The starting design is a nanobody that lies against the bacterial divalent-cation tolerance protein CutA, touching it with both its CDR loops and its framework.

Target sequence: MLVVSCTVPSVEVAQAISRVVVMEGLCACVNQIPNVVSYYVYEGEFCEDEELLLLMKTSEQNYQALEARLKELHPYDVPEIIASPITEGSPEYLSWMKSTLK

Starting nanobody: EVQLVESGGGLVQAGGSLRLSCAASGSISGVDIVGWYRQAPGKQRVVVASIASGGGTYYSNSVKGRFTISRDNAKNTVYLQMNSLKPEDTAVYYCWLLYASTGSYWGQGTQVTVSS

The predicted pose of the binder on its target:
């Protein structure tokens, strides 16, 4: 099982993505974290952006389909999409994730 | 496939106003999000304003109180009214539509230049 992190530029994009990936069975759950500030360098320029962070709970089997879907829905050319393994979790919650995921 | 064409950009003095239009080749009544993004020289393209299908609006902090997004579903057109323009608003402005079922579409962009 994976937690996939994806930043989005606005609440409207966050809501649209969250609805799609949950309803399509690509994610069991999505958490939205507002008021994220992103700092980075782009083409030699220091950047500071206000964004939202999505934490998406999914399976290794769904990751490639989830990534492809996120790229279709996300307004940025190179969206932040990174995955971390869930090494420990409550058995009841993990069982629920498996039952919800495609 | 939906095509988007932006217009209304140009050169304007600081403190001035412009109204951008985005004409869509198909119906926008079923779109999930309509939005305006901009790309300043050497910067990433970033959100300016958007309207969700439920009518909710979003404005970046840099444009709140100065810019107004609107839509005319009968004309399949999205607008951005830009007031109290600043040199920092100089960018290429892009129209963006999201259809959650199929994906998103970008216009070609229109240049806005605000001189001091």
């Amino acid at each position: 099982m994976l937690v996939v992190s994806c930043t989005v530029p606005s609440v409207e994009v966050a809501q649209a993505i969250s609805r799609v990936v949950v309803m399509e069975g690509l994610c069991a759950c999505v958490n939205q974290i507002p008021n994220v500030v992103s700092y980075y360098v782009y083409e030699g320029e220091f950047c500071e952006d206000e964004e939202l962070l999505l934490l998406m709970k999914t399976s290794e089997q769904n990751y490639q389909a989830l990534e492809a879907r996120l790229k279709e829905l996300h307004p940025y050319d190179v969206p932040e999409i990174i995955a971390s393994p869930i090494t420990e979790g409550s058995p009841e919650y993990l069982s629920w994730m498996k039952s919800t995921l495609k | 496939e939906v095509q988007l064409v932006e217009s209304g950009g140009g050169l304007v003095q600081a403190g001035g106003s412009l109204r951008l239009s985005c004409a869509a080749s198909g119906s926008i009544s079923g779109v999930d999000i309509v939005g305006w993004y901009r790309q300043a020289p050497g910067k990433q393209r970033v959100v300016v304003a958007s309207i969700a299908s439920g009518g909710g609006t979003y404005y970046s902090n840099s444009v709140k109180g100065r810019f107004t997004i609107s839509r005319d579903n009968a004309k399949n057109t999205v607008y951005l009214q830009m007031n109290s323009l600043k040199p920092e608003d100089t960018a290429v402005y892009y129209c963006w539509l999201l259809y959650a079922s199929t994906g998103s579409y970008w216009g070609q962009g229109t240049q806005v230049t605000v001189s001091s």

Residues are numbered sequentially along each chain, not by an antibody scheme. All structures and binding changes here are computed predictions, not measurements.

The binder's I33 in CDR1 and A52 and Y58 in CDR2 gather around target E12, near the start of a helix. In CDR3, W96 rests on target V13 and P75 and L98 on target L73, while A100 and S104 hydrogen-bond to target R69 and E72. Framework residues Y37, V47 and W106 cover the target loops carrying P9 and P75, and Q44 and N61 hydrogen-bond to target Y40 and E50. This design is our first running best.

## Candidate 1: positions 52 and 104

Problem: Do A52→D and S104→T improve predicted recognition of the target?

Solution: No, predicted recognition worsens sharply, and the pair is dropped. Binder A52 originally packs against target E12, and S104 bonds to the backbone of target E72; the mutant has no reliable pose. Aspartate may repel E12, or threonine's extra methyl may crowd the backbone pairing, but we cannot separate the two.

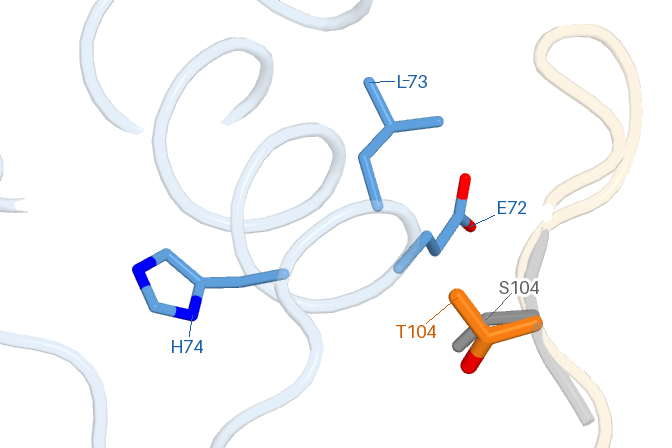
S104→T beside target E72, L73 and H74, with the old side chain gray, the new one orange and target residues blue. In every panel, a dashed line is a polar contact in that particular model; a bond that most other predictions lack is treated as absent in the text.

## Candidate 2: positions 33 and 53

Problem: Are I33→A and S53→I expected to strengthen the binder's hold?

Solution: No, predicted binding gets weaker, so neither is kept. Binder I33 covers target E12 and V13, whereas S53 in CDR2 has no lasting contact. The mutant cannot be placed with confidence. Alanine may leave too little side chain against the helix, though the new isoleucine could also be responsible.

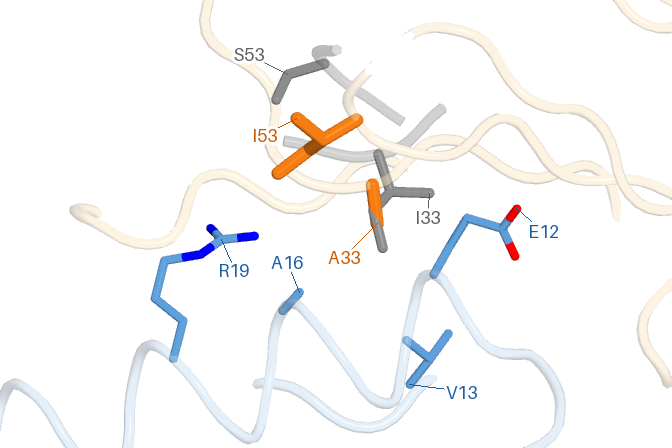
I33→A and S53→I with target E12, V13, A16 and R19.

## Candidate 3: positions 50 and 102

Problem: Do S50→G and T102→L compromise modelled binding?

Solution: Yes, modelled binding is badly compromised, and we keep the starting design. Binder S50 in CDR2 only grazes target S10 and E12, and T102 in CDR3 makes no steady contact. Such sparse contacts do not explain why the pose becomes uncertain, although glycine might loosen the base of CDR2.

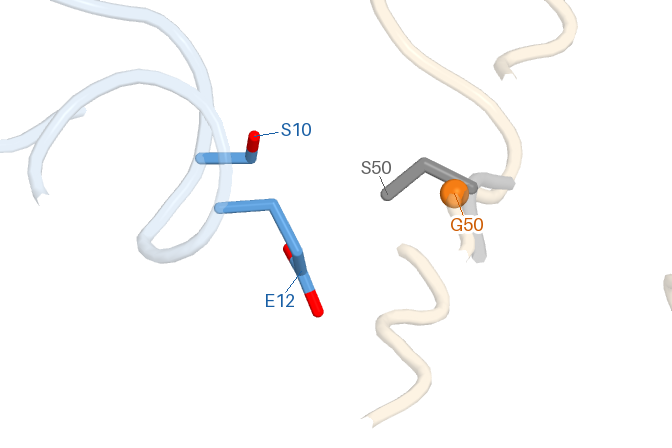
S50→G near target S10 and E12.

## Candidate 4: positions 32, 50 and 98

Problem: What do D32→E, S50→N and L98→F do to predicted binding?

Solution: They enhance it in the model, and all three enter the running best. Where serine barely reached, binder N50 hydrogen-bonds to target S10 and E12. F98 keeps leucine's contact with target L73 and extends to A16, bridging two helices. E32 in CDR1, previously out of contact, brushes target A16, and binder Y58 gains a bond to the backbone of target P9. An amide suits the polar site and a ring suits the nonpolar one, but the credit belongs to the set.

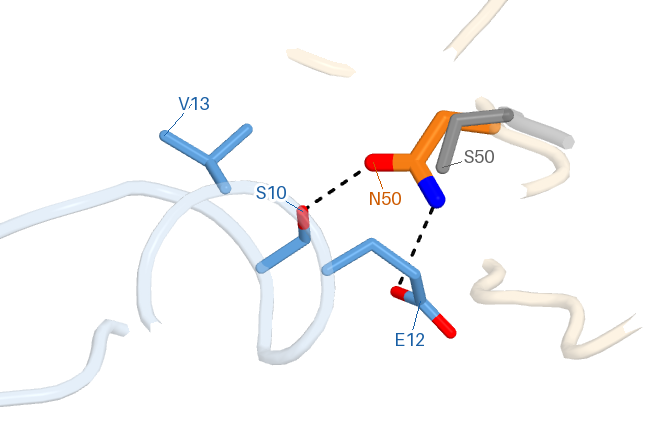
S50→N with target S10, E12 and V13.

## Candidate 5: positions 56 and 100

Problem: Do G56→Y and A100→E confer better recognition in the model?

Solution: No; predicted recognition is about the same, and the running best stands. Binder Y56 in CDR2 skims target E12, just as glycine does. E100 retains the backbone bond to target R69, adds a salt bridge to R19, and packs along A16, R19 and V20. The extra contacts bring no net gain, perhaps because exposed charges are already well served by water.

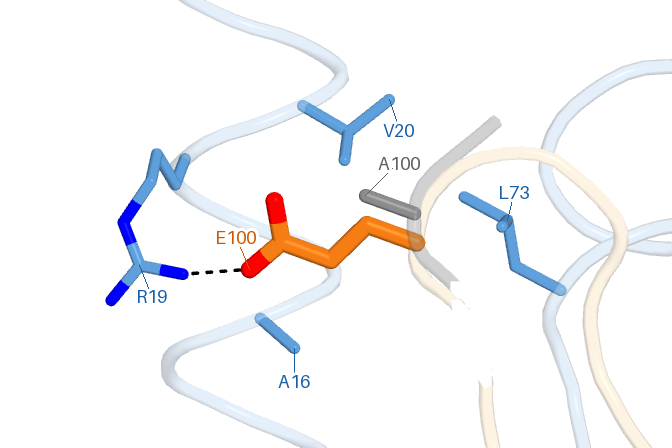
A100→E beside target A16, R19, V20 and L73.

## Candidate 6: position 58

Problem: Is Y58→H predicted to tighten the hold on the target?

Solution: Yes, it strengthens predicted binding and is carried forward. Like tyrosine, binder H58 hydrogen-bonds to the backbone of target P9 and packs against S10. The smaller ring may fit this loop more comfortably, but the unchanged contacts do not reveal the reason.

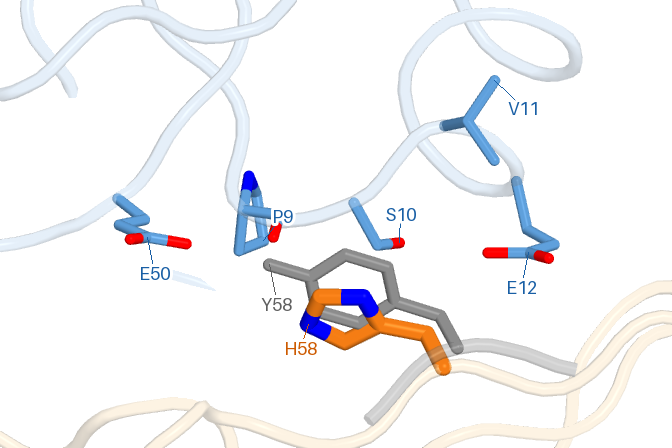
Y58→H with target P9, S10, V11, E12 and E50.

## Candidate 7: position 58

Problem: Does H58→S compromise predicted binding?

Solution: Yes, predicted binding suffers, so histidine stays. Binder S58 gives up target P9 and S10 and hydrogen-bonds to E12 instead. Binder I33 and N50 gain some packing, but N50 loses its bond to target E12, A52 loses its contact there, and framework R45 loses a salt bridge to target D77. In this setting, the rearrangement seems to cost more than it returns.

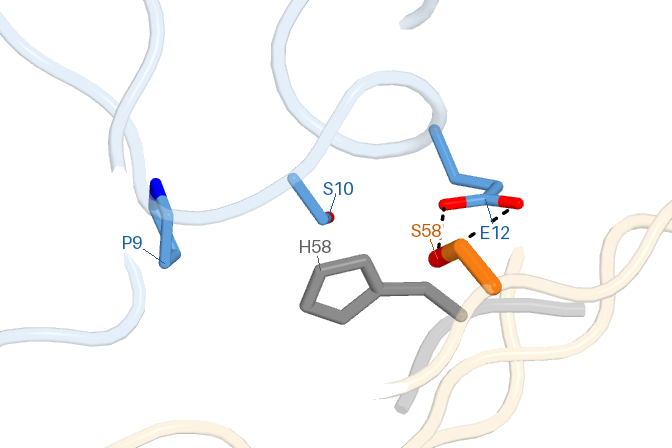
H58→S near target P9, S10 and E12.

## Candidate 8: positions 33 and 56

Problem: How do I33→V and G56→S affect modelled binding?

Solution: They enhance modelled binding, and both join the running best. Binder V33 stays on target E12 but lets go of V13. S56 packs against target E12 and hydrogen-bonds to it, which glycine hardly approached, while binder N50 loses its own bond to E12. Binder F98 now also reaches target I17 and V20, and S104 gains a bond to the backbone of target E72. The hydroxyl suits the carboxylate, and the shorter valine may let the helix settle closer; neither is tested alone.

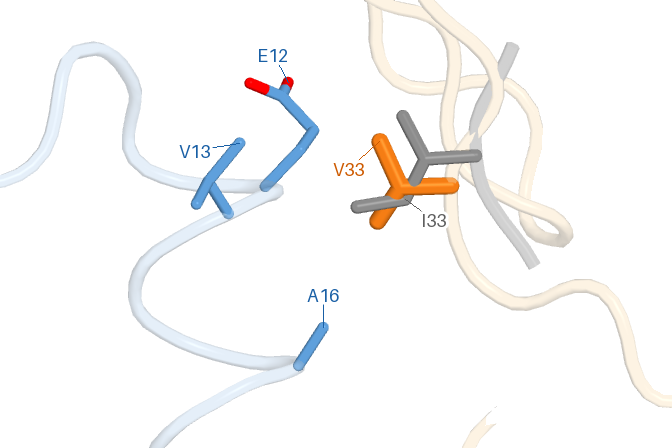
I33→V beside target E12, V13 and A16.

## Candidate 9: positions 33, 56 and 57

Problem: Do V33→T, S56→G and T57→S improve computed recognition?

Solution: No, computed recognition is far worse, and all three are discarded. Binder V33 and S56 both press on target E12, with T57 just touching it; afterwards no dependable pose remains. Glycine removes the hydroxyl that bonds to E12, and threonine makes position 33 more polar. Earlier designs hold their pose with G56, so that loss alone may not account for the result.

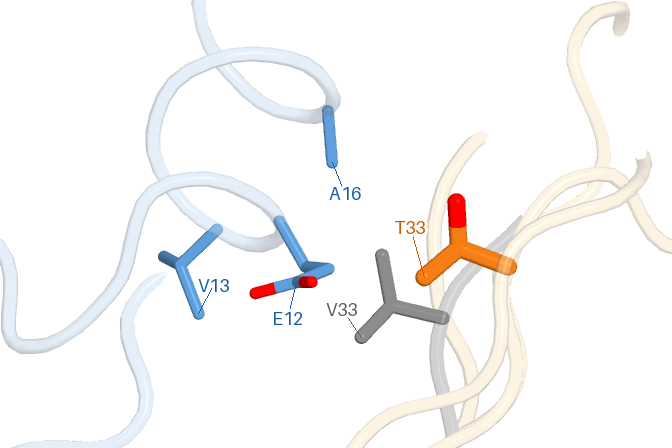
V33→T with target E12, V13 and A16.

## Candidate 10: position 58

Problem: Is H58→R expected to strengthen the binder's grip?

Solution: No, predicted binding becomes much weaker, and histidine remains. Binder R58 trades target P9 and S10 for a salt bridge with E12. Binder E32 also pairs with target R19, and N50 regains its bond to E12. However, framework R45 and V47 lose their bonds to the target loop from P75 to D77. The long arginine may win its charge pair by shifting the binder away from that loop.

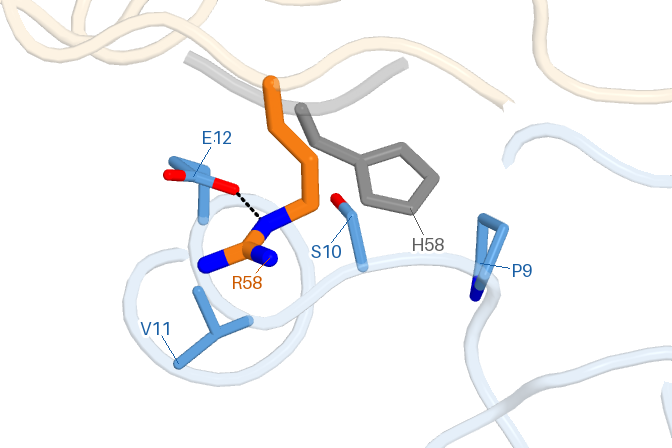
H58→R near target P9, S10, V11 and E12.

## Candidate 11: positions 98 and 100

Problem: Do F98→V and A100→Y compromise binding in the model?

Solution: Yes, predicted binding is reduced, and the pair is set aside. Binder F98 spans target A16, I17, V20 and L73, but valine reaches only L73. Y100 packs on target V20 and makes a backbone bond to R69, both of which alanine only skims here. Binder R45 loses its bond to the backbone of target P75. The tyrosine probably cannot make up for the uncovered nonpolar patch.

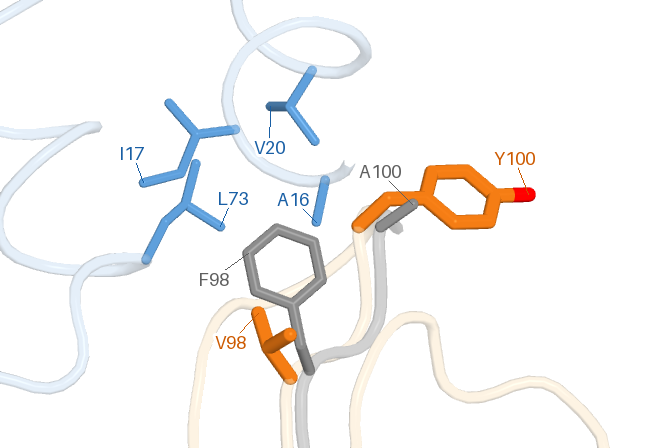
F98→V and A100→Y with target A16, I17, V20 and L73.

## Candidate 12: position 57

Problem: What does T57→R do to predicted binding?

Solution: It leaves predicted binding essentially unchanged, so threonine stays. Binder position 57 goes from a glancing contact with target E12 to a hydrogen bond made through its own backbone. That bond does not need an arginine, and the new charge forms no salt bridge.

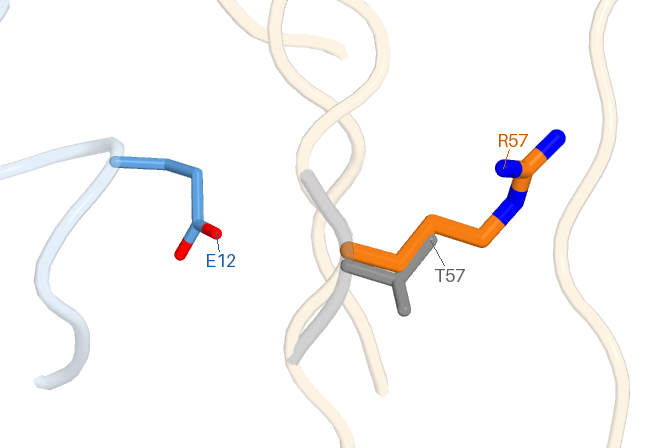
T57→R beside target E12.

## Candidate 13: positions 52 and 99

Problem: Do A52→G and Y99→I confer improved recognition in the model?

Solution: Yes, predicted recognition improves, and both are carried forward. Binder G52 withdraws from packing on target E12 to a faint touch. I99 in CDR3 grazes target L73, where tyrosine had no steady contact. Binder S104 adds a bond to the backbone of target L73, while R45 loses its bond to target P75. Removing a methyl may give E12 room, or CDR3 may seat better; the contacts do not decide.

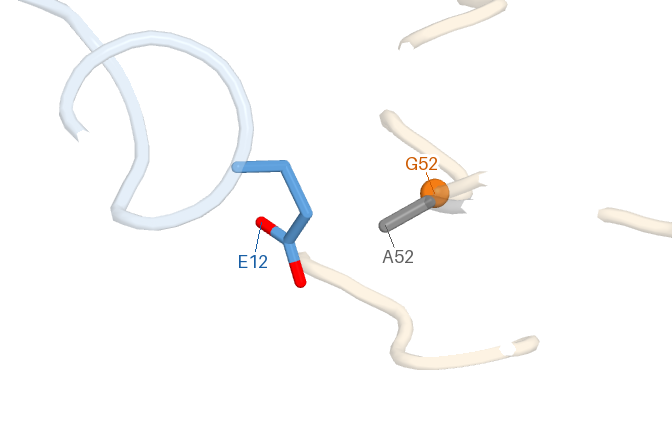
A52→G next to target E12.

## Candidate 14: position 98

Problem: Is F98→Y predicted to strengthen the hold on the target?

Solution: No, predicted binding falls steeply, and phenylalanine stays. Binder F98 lies against target A16, I17, V20 and L73, whereas the tyrosine variant has no trustworthy pose. The only difference is a hydroxyl, which probably finds neither space nor a hydrogen-bonding partner among these nonpolar side chains.

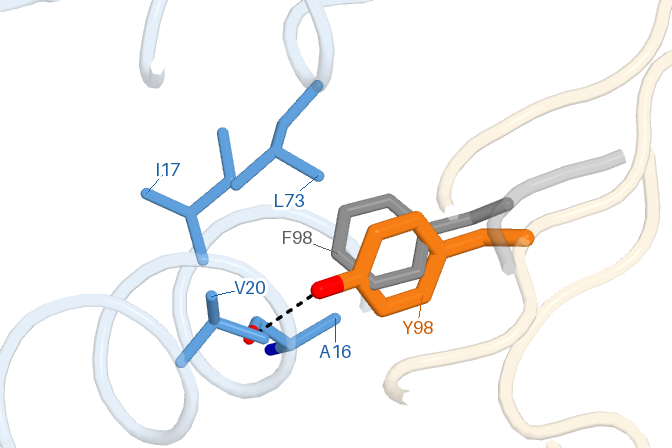
F98→Y with target A16, I17, V20 and L73.

## Candidate 15: position 58

Problem: Does H58→Y compromise modelled binding?

Solution: Yes, modelled binding is weakened, and the running best is unchanged. Binder Y58 still packs on target S10 but lacks histidine's bond to the backbone of P9. This agrees with candidate 6 and suggests that the larger ring fits less well here.

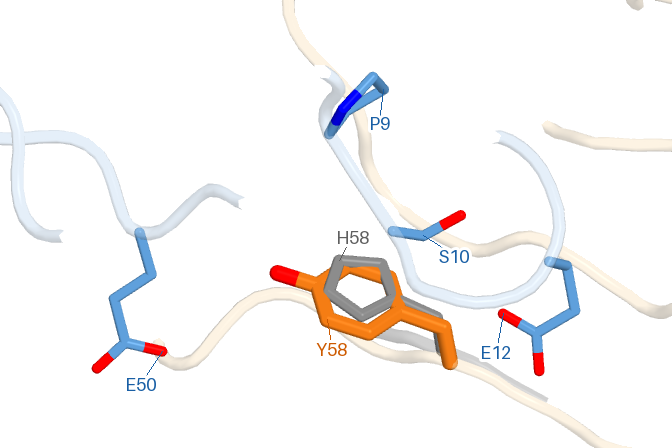
H58→Y near target P9, S10, E12 and E50.

## Candidate 16: positions 50, 101 and 104

Problem: What do N50→M, S101→F and S104→A do to computed binding?

Solution: They severely impair computed binding, and none is kept. Binder N50 hydrogen-bonds to target S10, S101 in CDR3 brushes R69, and S104 bonds to the backbone at E72 and L73. The mutant's placement is uncertain. Methionine and alanine cannot replace those side-chain hydrogen bonds, and phenylalanine adds bulk, so any of the three could contribute.

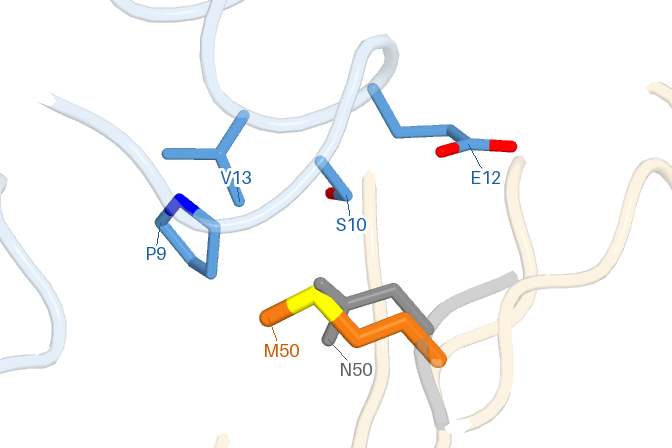
N50→M beside target P9, S10, E12 and V13.

## Candidate 17: positions 29 and 58

Problem: Do S29→A and H58→S improve predicted recognition?

Solution: Yes, predicted recognition improves, and both are kept. Binder position 29 in CDR1 has no steady contact before or after. S58 exchanges target P9 and S10 for a hydrogen bond to E12, and binder T57 adds a backbone bond to E12. The same serine loses in candidate 7, but it now sits among V33, G52 and S56, and the losses seen then do not recur. Its value probably depends on those neighbours, although an indirect effect of A29 remains possible.

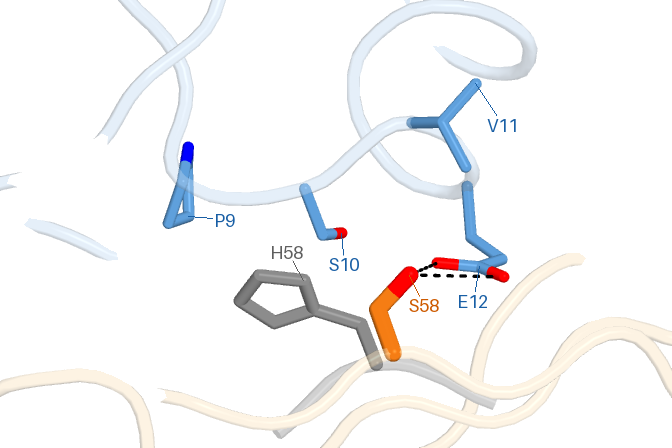
H58→S with target P9, S10, V11 and E12.

## What this target wants

Candidate 17 is the overall best, with far better predicted binding than the start and a confidently modelled interface. Relative to the start, it carries S29→A, D32→E, I33→V, S50→N, A52→G, G56→S, Y58→S, L98→F and Y99→I.

Final nanobody: EVQLVESGGGLVQAGGSLRLSCAASGSIAGVEVVGWYRQAPGKQRVVVANIGSGGSTSYSNSVKGRFTISRDNAKNTVYLQMNSLKPEDTAVYYCWLFIASTGSYWGQGTQVTVSS

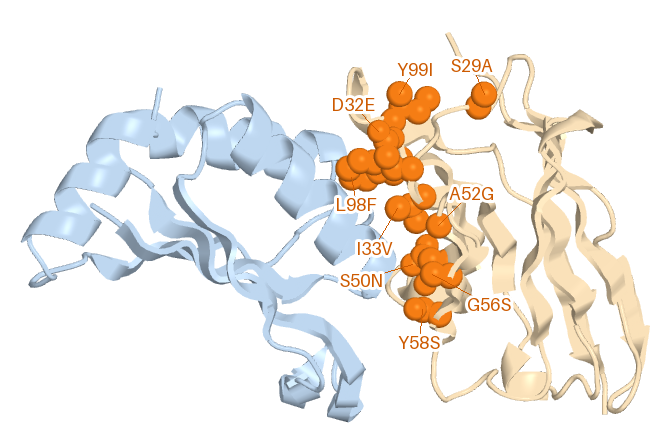
The whole final complex, with the target pale blue, the binder pale orange and side chains that differ from the start as orange spheres.

The predictions favor small, neutral hydrogen-bond donors around target E12: serines at binder positions 56 and 58, supported by the backbone of T57. Nearby, they favor a compact nonpolar V33, a minimal G52, and N50 to bond with target S10. Position 58 depends on context, with histidine preferred before its neighbours change.

For the nonpolar patch of target A16, I17, V20 and L73, the predictions favor phenylalanine at binder position 98. The best design also keeps S104 against the backbone of target E72 and L73, and the aromatics Y37, W96 and W106 around target P75. Its framework adds salt bridges from K43 and R45 to target E45 and D77, though none of these aromatic or charged supporting residues is varied.

The clearest things to avoid are tyrosine at binder position 98 and arginine at 58. Combinations that shrink F98, remove the polar side chains at 50 and 104, or put an acid at 52 also fare poorly. An added salt bridge is no guarantee of a predicted gain, especially if the framework loses its hold on the target loop from P75 to D77.